How does a binder grip a surface that is both greasy and charged? This site, on an AlpA family transcriptional regulator from Gammaproteobacteria, is mostly helical, with aromatic rings and leucines lying among arginines and glutamates. A binder has to cover the nonpolar parts without stranding a charge away from water. Ours is a 121-residue nanobody with three binding loops, CDR1, CDR2 and CDR3, numbered sequentially along the chain.

Target: MTHAVAVTHSNGFSCPGNWSTVQQLCRLYQVSRTTWWRWSKAPGFPAPVRFGRAVRWDAAAVEAFLTQREV

Starting nanobody: QVQLQESGGGLEQPGGSLRLSCATSGVTGIKLGVGWYRQAPGKQRELVATFDILGGREYADFVEGRFTISRDNAKNTVYLQMNGLRPEDTAVYYCHAATFDREELRVYNYWGQGTQVTVSS

In silico complex, binder last:
């Protein structure tokens, strides 16, 4: 399954590549929405992009951010 | 190969203290979090505490402020300080690590062998 998210709501628009919903990213990283919101507030975390009511993250940018962090 | 080495379990009296240690090695992906779960006989494994990649901590409600999770990044080790021990804390405690594999784009979950904590008067 690709981690790219197609946005096909209402007008058939398809978003190639890296754009993901919060639901898809939480599923991918196996974290809760609460954990995701906390991560999204960390300094330097990729900002989401808005397409009307849709909110999307660049999945590659998120992965890059997490790769630079260590537990 | 990912390895999780727990230590620090044992027998204590009610009100006593123990410190569990979990050393991680061999992680090649992104370590998303390390934490502790426990399993008493006949029960399901349950979350005790976690420490995530961005420094967030989460504790189960039953901890009630008695346990503290911490880390020493230089040693790749996570600790669980357990104070105010109660008989119901008796269980096998397992270290858990969640890692993200960048090539497969998925999370893998790794478990230690467990360390026994027994609390009895």

Every structure and outcome here comes from computer prediction, with nothing measured in a lab.

At the start, the nanobody's CDR1 touches target Y29, L66, T67 and V71. CDR2 sets I53 and L54 against target W39 and its neighbours, and pairs D52 with target R38. CDR3 reaches target L28, Y29, Q30 and E63. A script picks the edits, all in the nanobody, and each variant is compared with the baseline, the best design so far.

What happens with L32I in CDR1 and T99I in CDR3?

Result: Predicted binding is stronger, and this variant becomes the baseline. Isoleucine at 32 keeps leucine's contact with target Y29 and adds target W39, so its shape may suit these rings better. Position 99 has no steady contact before or after. Elsewhere, binder D52 settles against target W39, while binder N109 and the backbone of V107 gain hydrogen bonds to target Q30. The edits come together, so neither can claim the gain alone.

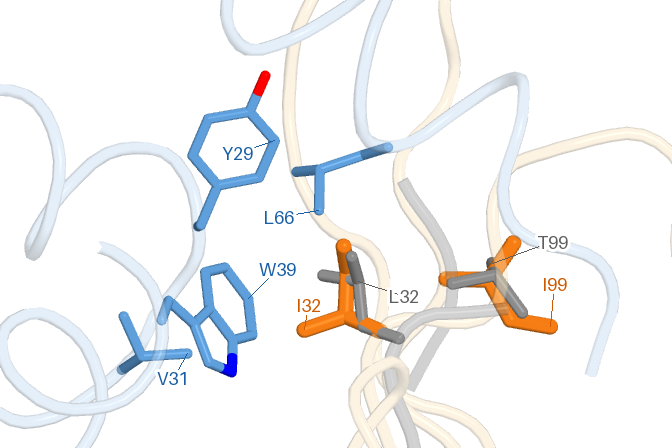
L32I and T99I with target Y29, V31, W39 and L66; in the close-ups, old side chains are gray, new ones orange and target residues blue. Each close-up shows one of several predicted models, with close polar atoms joined by dashes; the text follows the consensus of the predictions, so the two can differ.

How do L105A and V107P, both in CDR3, fare?

Result: The variant is far less likely to bind, by the model, which finds no reliable pose. Binder L105 only grazes target L28 and E63 in the baseline, but V107 rests on target Y29 and Q30 and hydrogen-bonds to Q30 through its backbone. Proline lacks a backbone NH and restricts the loop's shape, making it a plausible culprit.

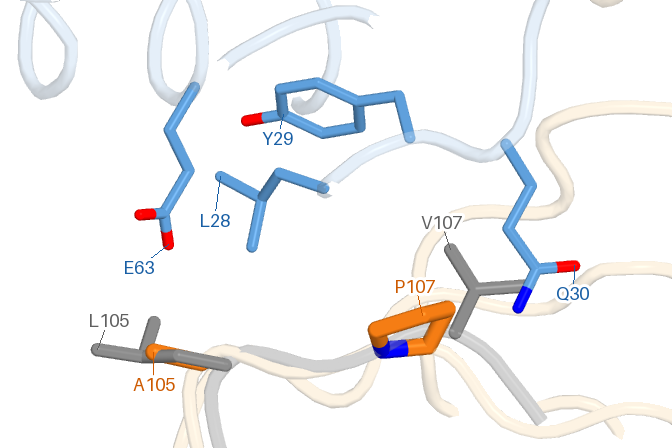
V107P and L105A with target L28, Y29, Q30 and E63.

What about G55D in CDR2 with L105I in CDR3?

Result: Predicted binding is essentially unchanged, so the baseline stays. Neither glycine nor aspartate at 55 finds a steady partner, and isoleucine at 105 brushes target L28 and E63 as lightly as leucine does.

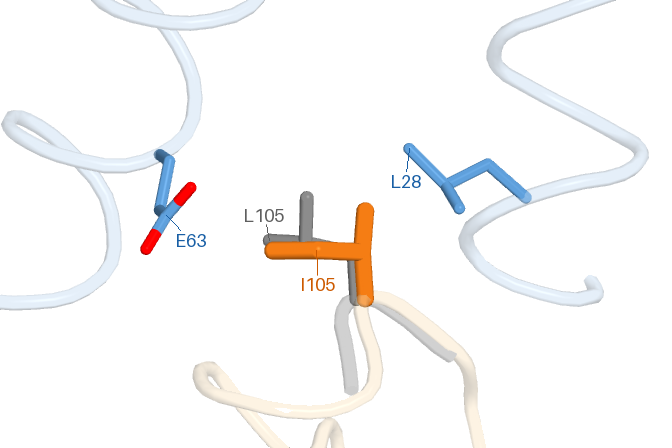
L105I with target L28 and E63.

What do two tryptophans in CDR2, D52W and I53W, do?

Result: They are predicted to destabilize the complex severely, leaving no trustworthy pose. In the baseline, binder D52 forms a salt bridge, a pairing of opposite charges, with target R38 and touches W39. Binder I53 lies against target W39, L66, R69 and V71. The edits remove that charge and put two bulky rings where there is probably little room.

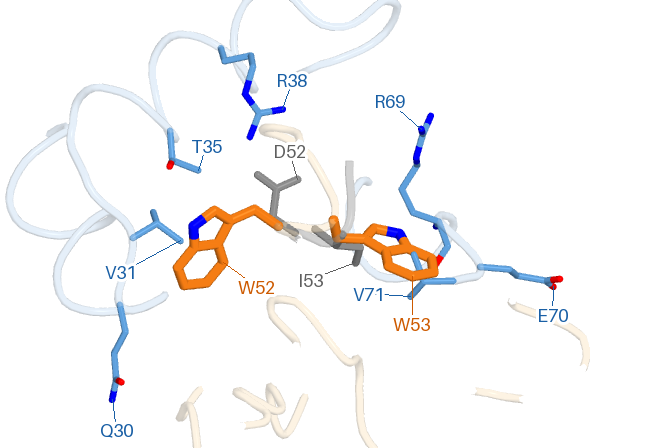
I53W and D52W laid onto the baseline's pose, with target residues including T35, R38, R69 and V71.

How does the nanobody respond to D52L and E58Y in CDR2, plus V107L in CDR3?

Result: Predicted binding is much weaker, with no dependable placement on the target. Leucine at 52 cannot keep the salt bridge to target R38. Binder E58, which just skims target T35, loses its charge too, and position 107 grows beside target Y29 and Q30. Both failures at 52 remove the acid, which suggests it matters, though other edits accompany each.

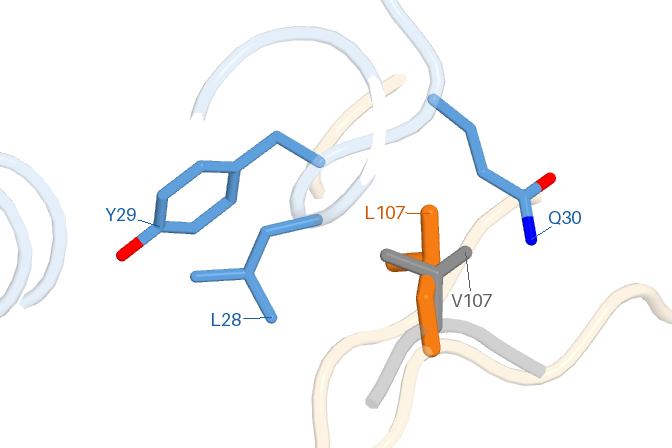
V107L laid onto the baseline's pose, with target L28, Y29 and Q30.

What if leucine and phenylalanine trade places, with L54F in CDR2 and F100L in CDR3?

Result: By the model, binding becomes far less likely, and no convincing pose emerges. Binder L54 normally nestles against target W39, F65 and R69, while F100 covers target L28, Y29 and E63. Both replacements are hydrophobic, so shape is the likelier problem: a ring may crowd the first spot, and a leucine may underfill the second.

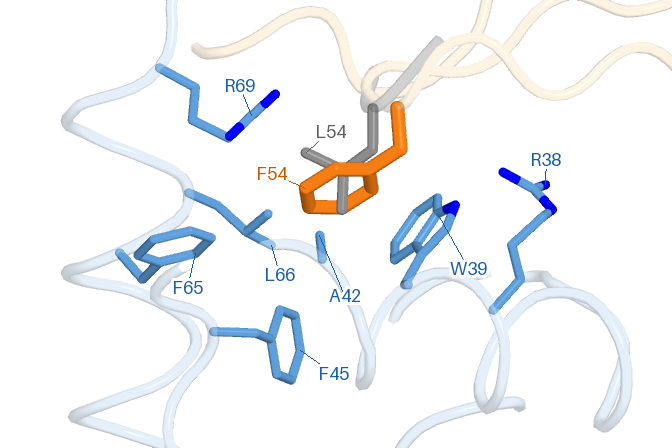
L54F with target residues including W39, F65, L66 and R69.

What comes of I30L in CDR1 and N109H in CDR3?

Result: The pair is predicted to stabilize the complex, and both edits carry forward. Histidine at 109 preserves the hydrogen bond to target Q30, while leucine at 30 keeps target T67 but lets go of L66. Nearby, binder L54 picks up target L66, binder I53 trades target R69 for E70, and the backbone of binder K31 hydrogen-bonds to E70. Binder D52 and R102 lose their packing on target W39 and E63, respectively. The interface seems to resettle, and no single contact explains the gain.

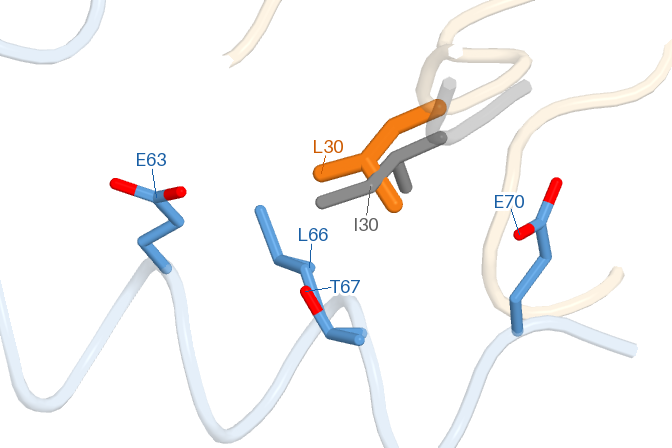
I30L with target E63, L66, T67 and E70.

Where do I32F in CDR1, with G56D and E58L in CDR2, lead?

Result: Predicted binding is far weaker, and the model cannot settle on a pose. Phenylalanine may be too large for the place binder I32 occupies against target Y29 and W39. In this baseline, binder E58 hydrogen-bonds to target T35 and forms a salt bridge with R38, neither of which leucine can do. An aspartate at 56, close to target R38, does not rescue the variant.

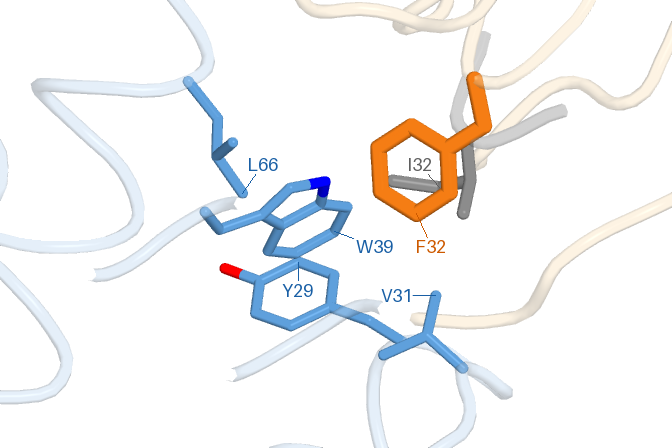
I32F with target Y29, V31, W39 and L66.

What is the effect of L30V in CDR1 alongside L54F in CDR2?

Result: The edits are predicted to destabilize the complex greatly, and again no credible pose appears. Valine shortens the side chain that meets target T67. Phenylalanine replaces a leucine now surrounded by target W39, F65, L66 and R69. With F54 present in two failed variants, crowding there is a reasonable inference, although the edit is never tested alone.

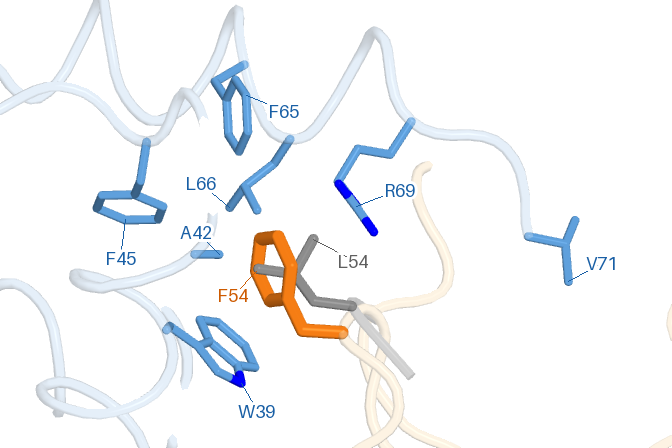
L54F with target W39, F65, L66, R69 and nearby residues.

What follows from K31L and G33I in CDR1, together with L105R in CDR3?

Result: This variant is more likely to bind, by the model, and takes over as the baseline. Arginine at 105 forms a salt bridge with target E63, which leucine merely brushed. Position 31 gives up its backbone hydrogen bond and only skims target E70, while the new I33 lightly touches target V31. Binder D52 also regains its packing on target W39. The charge pair is an appealing explanation, but the three edits share the credit.

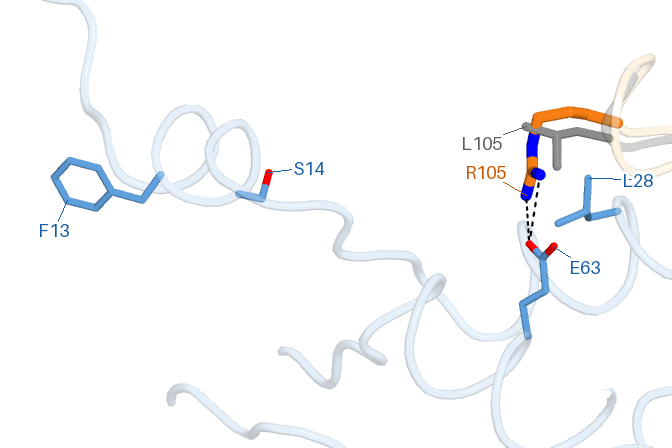
L105R with target F13, S14, L28 and E63.

How do L30V and L31P play out in CDR1?

Result: Predicted binding is weaker, so the baseline holds. Binder L30 by now lies against target L66, T67 and E70, whereas the shorter valine scarcely reaches L66 and T67. Proline at 31 loses the faint touch on target E70. Binder F100 gains contact with target E63, but binder R102 loses a hydrogen bond to target T67. Reach at position 30 seems to count, though proline may also distort the loop.

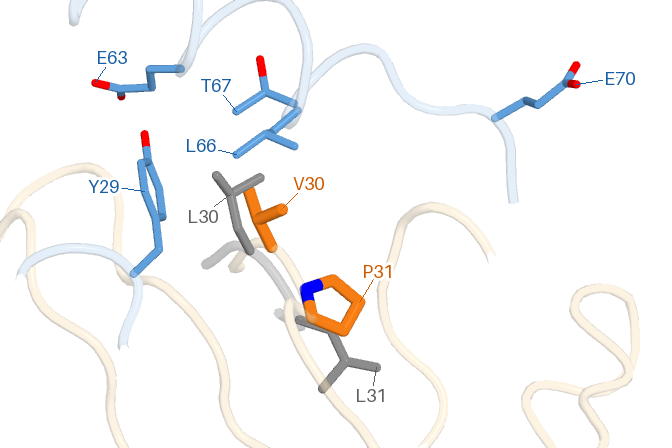
L30V and L31P with target Y29, E63, L66, T67 and E70.

What does the model make of L31I in CDR1 and F100G in CDR3?

Result: It rates binding as much less likely and offers no firm pose. Binder L31 has only a glancing contact with target E70 to lose. Glycine at 100, however, removes the entire ring that covers target L28 and Y29 and makes the loop more flexible, so it is probably the costlier edit.

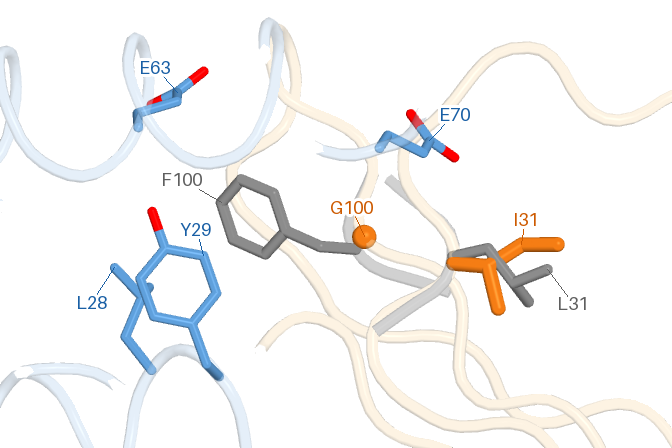
F100G and L31I laid onto the baseline's pose, with target L28, Y29, E63 and E70.

What happens when E103R and E104R reverse two charges in CDR3?

Result: The predicted stability of the complex stays about level, and the edits are not kept. Neither position holds a steady contact, as glutamate or as arginine. Even a large swing in charge seems to matter little without a partner in reach.

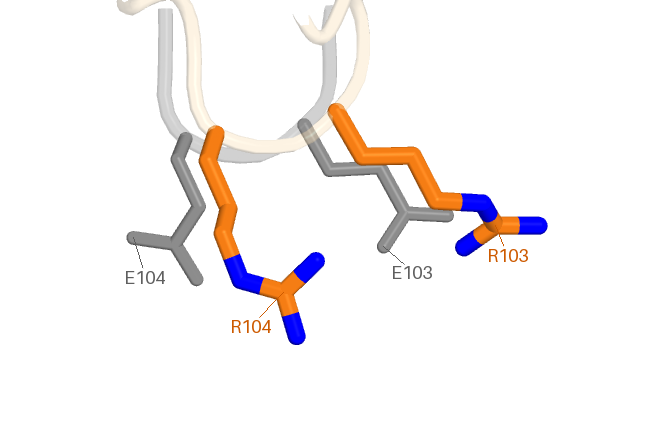
E103R and E104R, with no target residue close enough to be drawn.

And E58D in CDR2, with D101N and E103R in CDR3?

Result: The variant is about as likely to bind as the baseline, by the model, so the baseline remains. Aspartate at 58 is shorter than glutamate but still forms the salt bridge with target R38, suggesting that charge matters more than length here. Positions 101 and 103 stay free of lasting contacts.

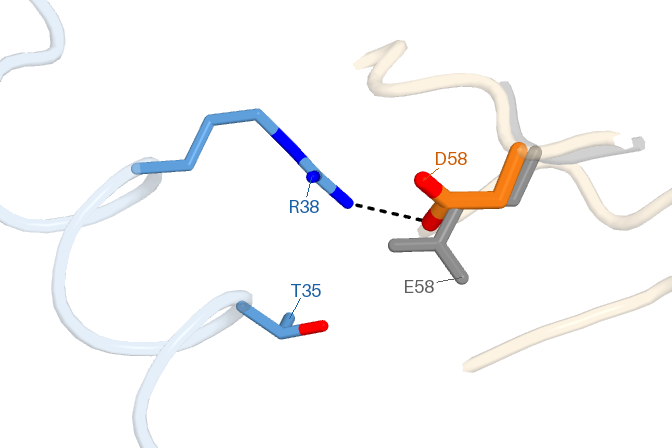
E58D with target T35 and R38.

How do L54R in CDR2 and F100Y in CDR3 compare with the baseline?

Result: Predicted binding is a great deal weaker. Arginine at 54 still lies on target W39, F65 and R69, but it loses L66 and brings a positive charge close to R69's own. Binder D52 also slips off target W39. Tyrosine at 100 keeps target L28 and Y29 and adds E63, so repulsion and poorer packing at 54 look the likelier cause.

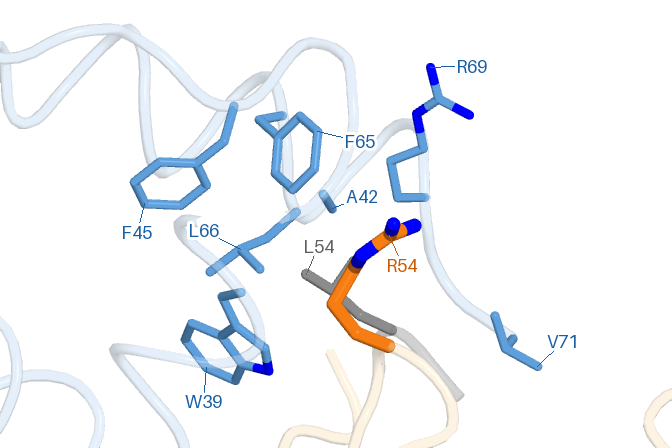
L54R with target W39, F65, L66, R69 and nearby residues.

What do the small polar residues of L30T in CDR1 and R102S in CDR3 bring?

Result: They are predicted to destabilize the complex and are left behind. Threonine at 30 keeps target T67 but loses L66 and E70. Arginine at 102 supplies a salt bridge to target E63 and a hydrogen bond to T67, whereas serine hardly reaches E63. Binder F100 gains target E63, but binder I32, I53 and L54 lose target Y29, E70 and L66, respectively, suggesting a wider loosening.

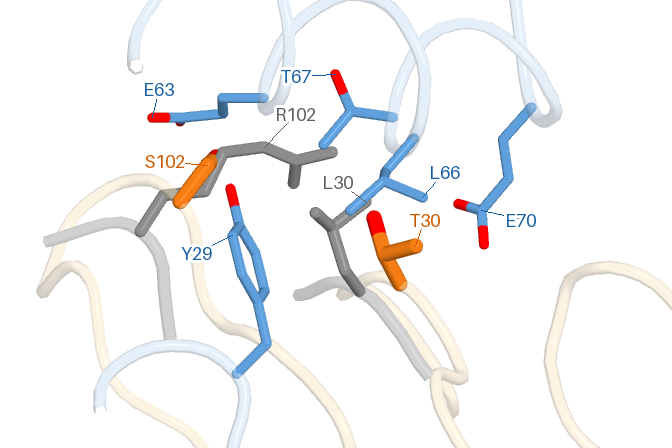
L30T and R102S with target Y29, E63, L66, T67 and E70.

What changes with R105Y and V107Q in CDR3?

Result: The model finds this variant less likely to bind, and the baseline stands. Tyrosine at 105 gives up the salt bridge with target E63 and leans on target L28 instead. Glutamine at 107 keeps the contacts with target Y29 and Q30 and adds a hydrogen bond to Y29's backbone. These gains apparently do not make up for the lost charge pair.

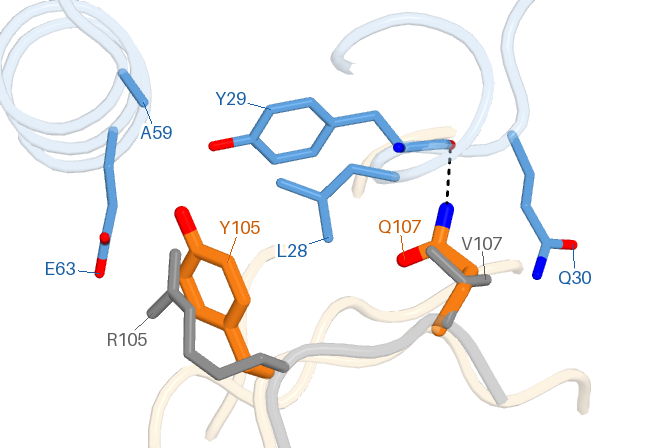
V107Q and R105Y with target L28, Y29, Q30, A59 and E63.

The best design overall carries I30L, K31L, L32I, G33I, T99I, L105R and N109H. Its predicted binding is far stronger than the starting nanobody's, though the modelled interface is only moderately confident.

Final nanobody: QVQLQESGGGLEQPGGSLRLSCATSGVTGLLIIVGWYRQAPGKQRELVATFDILGGREYADFVEGRFTISRDNAKNTVYLQMNGLRPEDTAVYYCHAAIFDREERRVYHYWGQGTQVTVSS

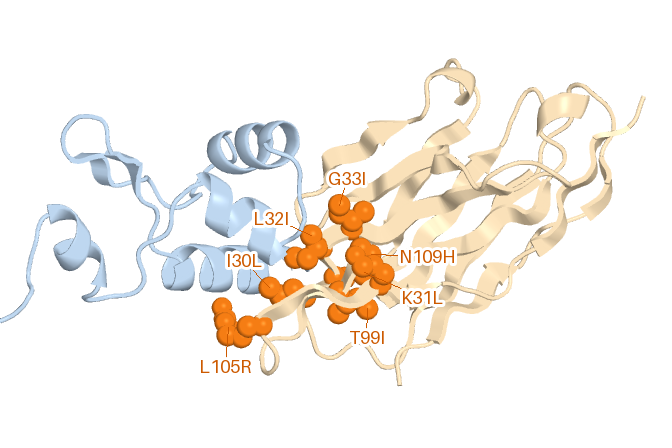
The whole final complex, with the target pale blue, the binder pale orange and side chains that differ from the start as orange spheres.

So what does this target want? The predictions favor a core of medium-sized aliphatic side chains: binder L30 on target L66, T67 and E70, I32 on target Y29 and W39, and I53 and L54 on target W39 and L66, with L54 also reaching F65 and R69. In CDR3, they favor an aromatic ring at 100 over target L28 and Y29, valine at 107 against target Y29 and Q30, and a hydrogen-bonding side chain at 109 for Q30.

Around that core, they favor matched charges: acids at binder 52 and 58 for target R38, and arginines at 102 and 105 for target E63. Binder positions 55, 101, 103 and 104 appear tolerant. Because edits always come in groups, the cautions are inferences: avoid bulky rings at 32, 52, 53 and 54, a positive charge at 54, shorter side chains at 30 or 100, proline at 107, and the loss of those salt bridges.